The target is the biofilm growth-associated repressor from Rhodobacterales: MAKNAENAAAYLKTLAHSGRLMILCHIGSGEKSVSELEEILDLRQAAVSQMLARLREEGLVSTRREGKTIYYSLADDNTSQVISLLYALFCGPQPE

The starting antibody Fv (chains H: and L:, each numbered sequentially; target residues go unprefixed): VH: QITLKESGPTLVKPTQTLTLTCTFSGFSLSKSDRAASWIRQPPGKALEWLALIIDEIQKGNNPSLKSRLTVTKDTSKNQVVLTMTNMDPVDTATYYCARTNPGDAFEYWGQGTLVTVSS VL: DIQMTQSPSSLSTSVGDRVTITCRASQGVEDELAWYQQKPGKAPKLLIYEADTLQSGVASRFSGSGSGTDFTFTISSLQPEDVATYFCQQYDWGIYTFGQGTKLEIK

All structures and binding effects here are computed, not measured.

Trial 1 introduces H:I57N+L:E32D, which makes the antibody bind worse in the prediction. H:I57 originally rests against K68 and I70, while L:E32 forms a salt bridge with R20. A shorter aspartate might fall short of that arginine, but the mutant has no reliable modelled pose to check. The starting design remains the current lead.

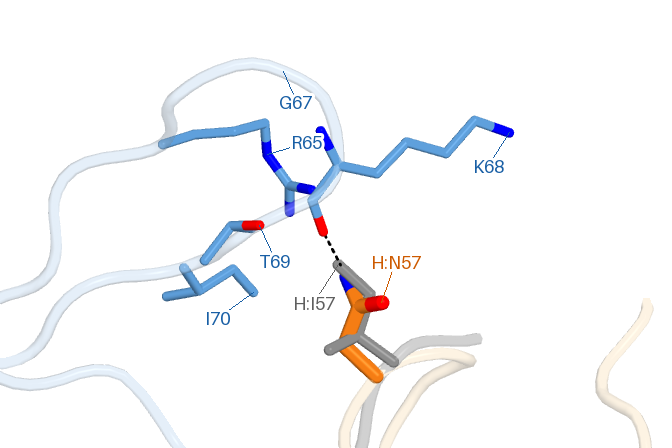
H:I57N near K68 and I70, with the old side chain gray, the new one orange and target residues blue. Here and below, any dashes link polar atoms that lie close in one sampled model; a bond that most other predictions lack is treated as absent in the text.

Trial 2 combines H:P102A+L:D92R+L:G94R+L:I95L, and predicted binding heads sharply downward. L:D92 had hydrogen-bonded to H17, and L:I95 had leaned on R44. The mutant cannot be placed with confidence, though adding arginines near the positive R44 plausibly causes repulsion.

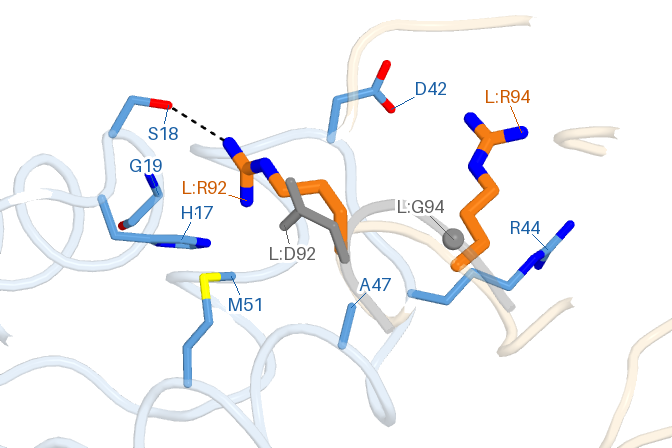
L:D92R+L:G94R, shown with H17, R44 and A47.

If H:L52Y+L:E30Q+L:E32R+L:I95A is engineered in, as in trial 3, the target is expected to find a far looser partner. In the current lead, L:E30 hydrogen-bonds to S18 and L:E32 pairs with R20. Reversing the charge opposite R20 is one suspect, but the new geometry is uncertain and no mutation is isolated.

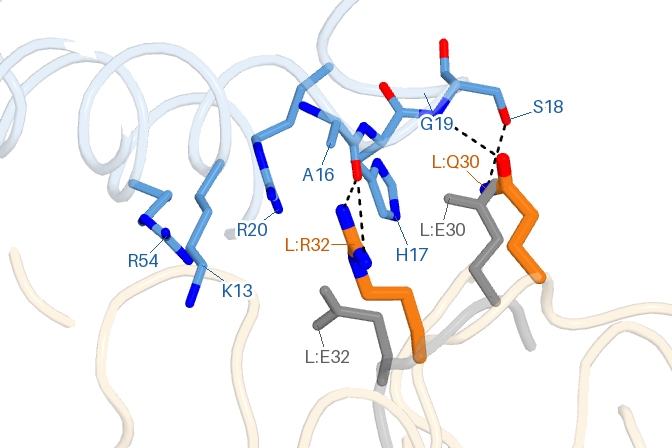
L:E30Q+L:E32R beside H17, S18 and R20.

With H:I54V+H:D55L+L:Y96V in trial 4, predicted binding is poorer. The original residues pack against S49, pair with R65 and hydrogen-bond to Q50, respectively. No dependable pose emerges, although leucine and valine side chains cannot supply those polar interactions.

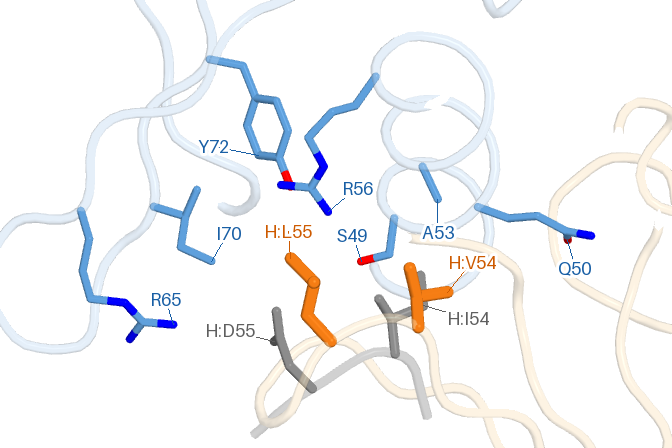
H:I54V+H:D55L, shown with S49 and R65.

The bottom line on trial 5, H:I57E+H:T100G+H:D104G: predicted binding is about the same. H:E57 still lies against K68 and I70. The glycines give up close contact with Q50 and the salt bridge from H:D104 to R54, while H:P102 gains packing on the target's E57, perhaps compensating. The starting design stays.

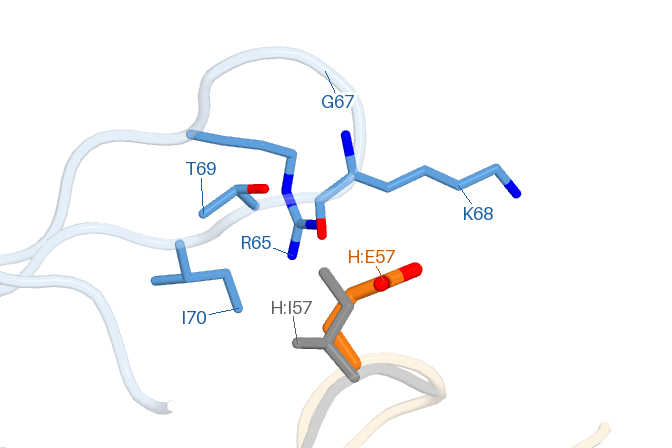
H:I57E next to K68 and I70.

In trial 6, H:Q58H+L:E32D+L:W93D makes the antibody a better predicted binder. H:H58 keeps the hydrogen bond to Y72 and moves its packing from I70 and Y72 to V34 and S49. L:D32 trades the R20 salt bridge for a hydrogen bond to H17. L:D93 gives up tryptophan's contact with L43 and sits loosely by R44, where negative charge may help. This becomes the current lead.

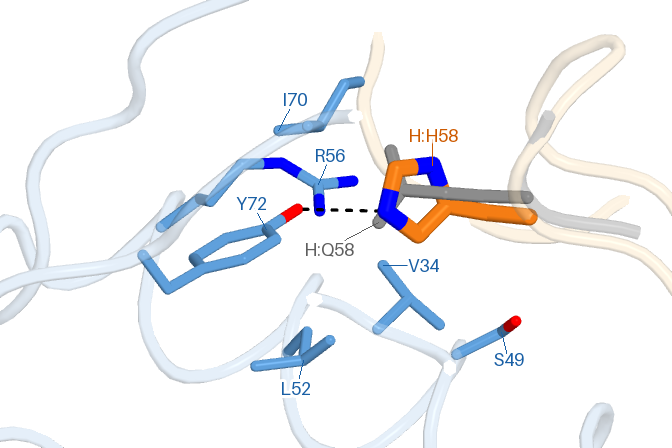
H:Q58H among V34, S49 and Y72.

For trial 7, H:S30D+H:I57E+H:H58Q, the direction of predicted binding is downward. H:D30 finds no lasting partner, H:E57 leans on K68 instead of I70, and H:Q58 even adds a hydrogen bond to S49. The cost may lie elsewhere: H:W49 leaves A46, and H:K59 loses its backbone hydrogen bond to Q45.

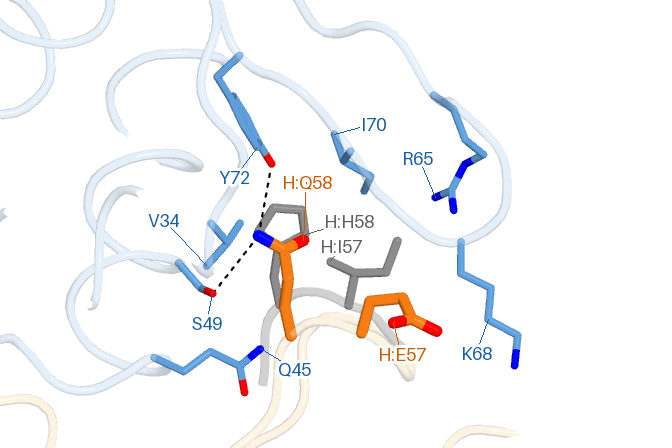
H:I57E+H:H58Q, shown with S49, K68 and Y72.

Build in trial 8's H:P102A+L:E30S+L:D32E, and the target meets a looser partner in the model. H:A102 retains the backbone hydrogen bond to R54. However, L:S30 loses glutamate's hydrogen bonds to S18, probably for lack of reach, and L:E32 touches H17 without hydrogen-bonding to it. These light-chain losses seem the likelier cause.

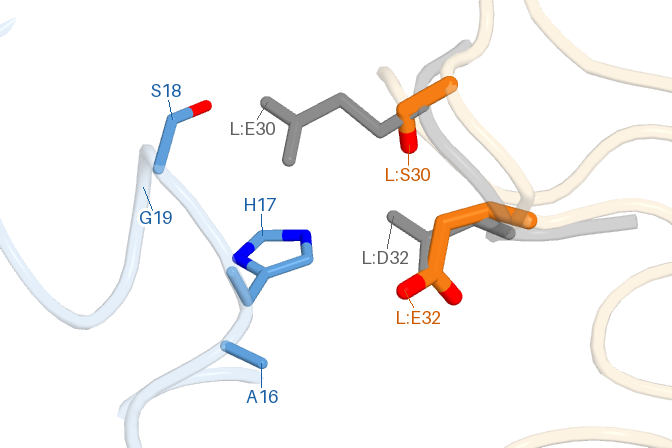
L:E30S+L:D32E alongside H17 and S18.

If H:P102A+L:I95L is made, as in trial 9, binding is expected to be better. Leucine lies against R44 as isoleucine did, but now L:D1 and L:D93 form salt bridges with that arginine, and L:D93 adds a backbone hydrogen bond. H:A102 loses its bond to R54. Better charge pairing around R44 may explain the gain. Both mutations, previously tried alongside trial 2's arginines, join the current lead.

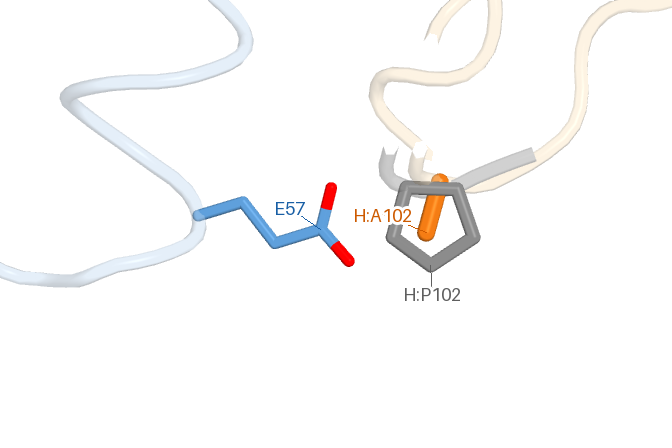
H:P102A near the target's E57.

Trial 10, H:I57N+L:Y96D, comes down to improved predicted binding. H:N57 keeps the contact with I70, L:D96 abandons tyrosine's packing and hydrogen bond with Q50, and H:L52 settles against A46. These contacts do not readily explain the improvement. Both mutations carry forward.

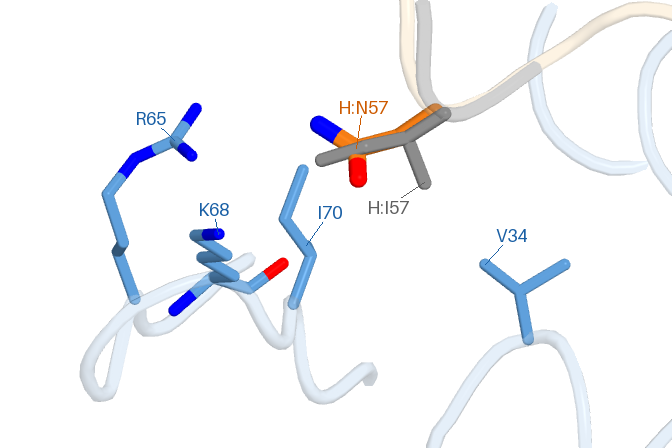
H:I57N, shown with V34, K68 and I70.

Trial 11's H:R34H+H:H58Q+L:L95V makes the antibody bind far worse in the model. H:H34, shorter than arginine and mostly neutral, loses the salt bridge to E57. H:Q58 keeps a hydrogen bond to Y72 but drops the one to R56, while L:V95 still meets R44. The broken charge pair is a plausible cause, despite a new one between H:D55 and R65.

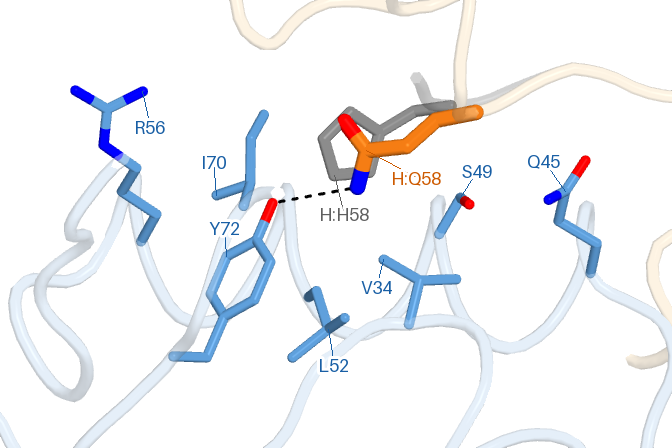
H:H58Q among S49, R56 and Y72.

Trial 12 brings H:I54F+H:G60S+H:D104G+L:Y91S, and predicted binding moves upward. Where isoleucine met only S49, H:F54 spreads across A46, S49 and Q50, suggesting that a broad ring suits this helical surface. The other new residues only graze the target, but the smaller ones may make room near Q50, which gains a backbone hydrogen bond from H:A102. H:H58 also picks up V34 and Q45. The whole set enters the current lead.

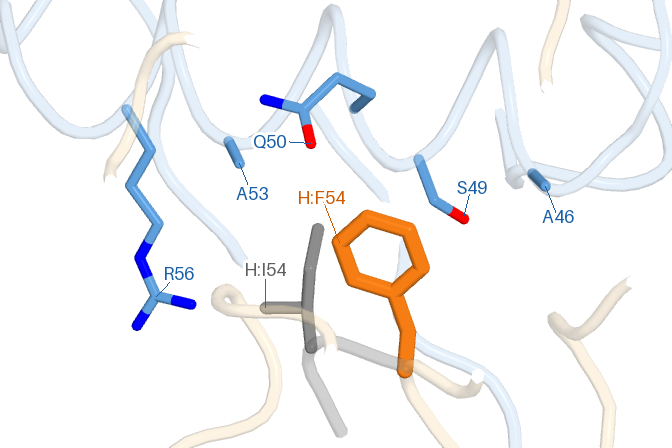
H:I54F beside A46, S49 and Q50.

Engineer in H:F54L+H:H58L for trial 13, and the target is predicted to find a much looser partner. The binding pose shifts: H:L54 moves from the A46, S49 and Q50 patch to A53 and R56, while H:L58 meets S49 instead of V34 and Q45. H:A102 also loses its hold on Q50 and E57. Hydrophobicity alone apparently cannot replace the flat rings.

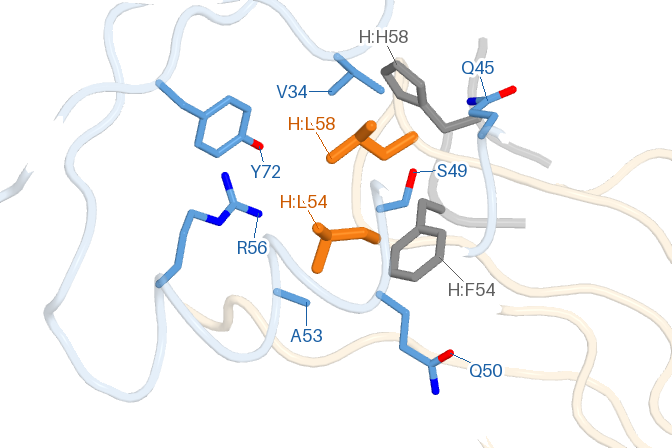
H:F54L+H:H58L, shown with V34, S49, A53 and R56.

If L:S91Y+L:D93T is made, as in trial 14, binding is expected to be poorer. Neutral L:T93 loses aspartate's salt bridge and backbone hydrogen bond to R44. L:Y91 makes no stable contact where serine brushed Q50, and H:F54 slips off A46. Lost charge, added bulk or both could be responsible.

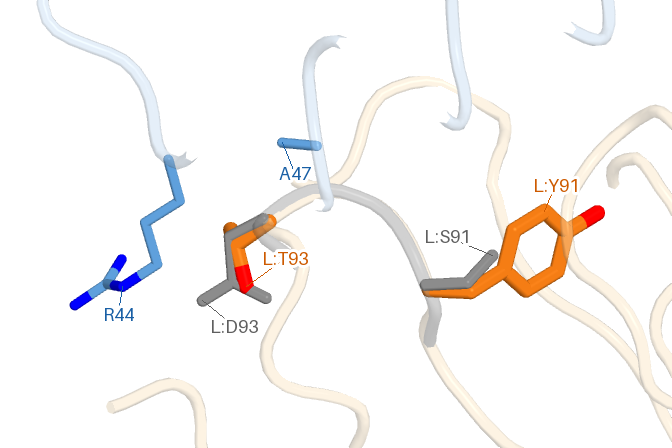
L:S91Y+L:D93T, shown with R44 and A47.

The bottom line on trial 15, H:F54I+H:A102P+L:D32E: much poorer predicted binding. H:I54 retreats to S49 alone, and H:P102, which has no backbone NH, loses the hydrogen bond to Q50. L:E32 regains the R20 salt bridge but gives up its hydrogen bond to H17, and H:R34 no longer pairs with E57. Together, these reversions seem to loosen several parts of the interface.

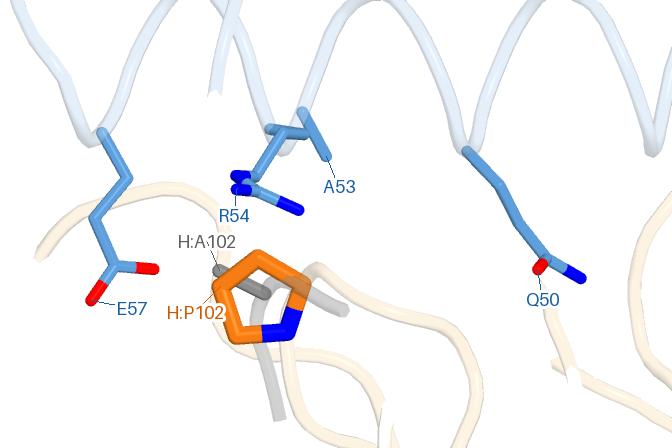
H:A102P near Q50, R54 and E57.

The best design overall comes from trial 12 and is predicted to bind far better than the start, with a confidently modelled interface: VH: QITLKESGPTLVKPTQTLTLTCTFSGFSLSKSDRAASWIRQPPGKALEWLALIFDENHKSNNPSLKSRLTVTKDTSKNQVVLTMTNMDPVDTATYYCARTNAGGAFEYWGQGTLVTVSS VL: DIQMTQSPSSLSTSVGDRVTITCRASQGVEDDLAWYQQKPGKAPKLLIYEADTLQSGVASRFSGSGSGTDFTFTISSLQPEDVATYFCQQSDDGLDTFGQGTKLEIK

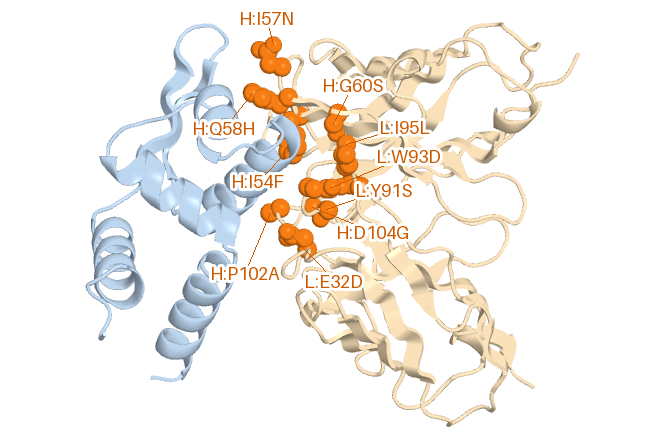
The final complex, with the target pale blue, the binder pale orange and side chains that differ from the start as orange spheres.

For this target, the predictions favor an acidic light chain facing its basic and polar residues. L:D93 pairs with R44 beside the hydrophobic L:L95, L:E50 with R54, and L:D52 with K13. A long glutamate at L:E30 reaches S18, while the shorter L:D32 and L:D92 hydrogen-bond to H17.

On the heavy chain, they favor flat rings: H:F54 across A46, S49 and Q50, and H:H58 against V34 and Q45. They also favor the long, positive H:R34 opposite E57, and the small H:A102, whose backbone bonds to Q50.

The changes to avoid appear to be adding arginines to the light-chain contact loops, removing the charges facing S18, R44 or E57, and swapping the heavy-chain rings for aliphatic side chains. Because every trial combines mutations, these preferences are inferred from groups of changes rather than established residue by residue.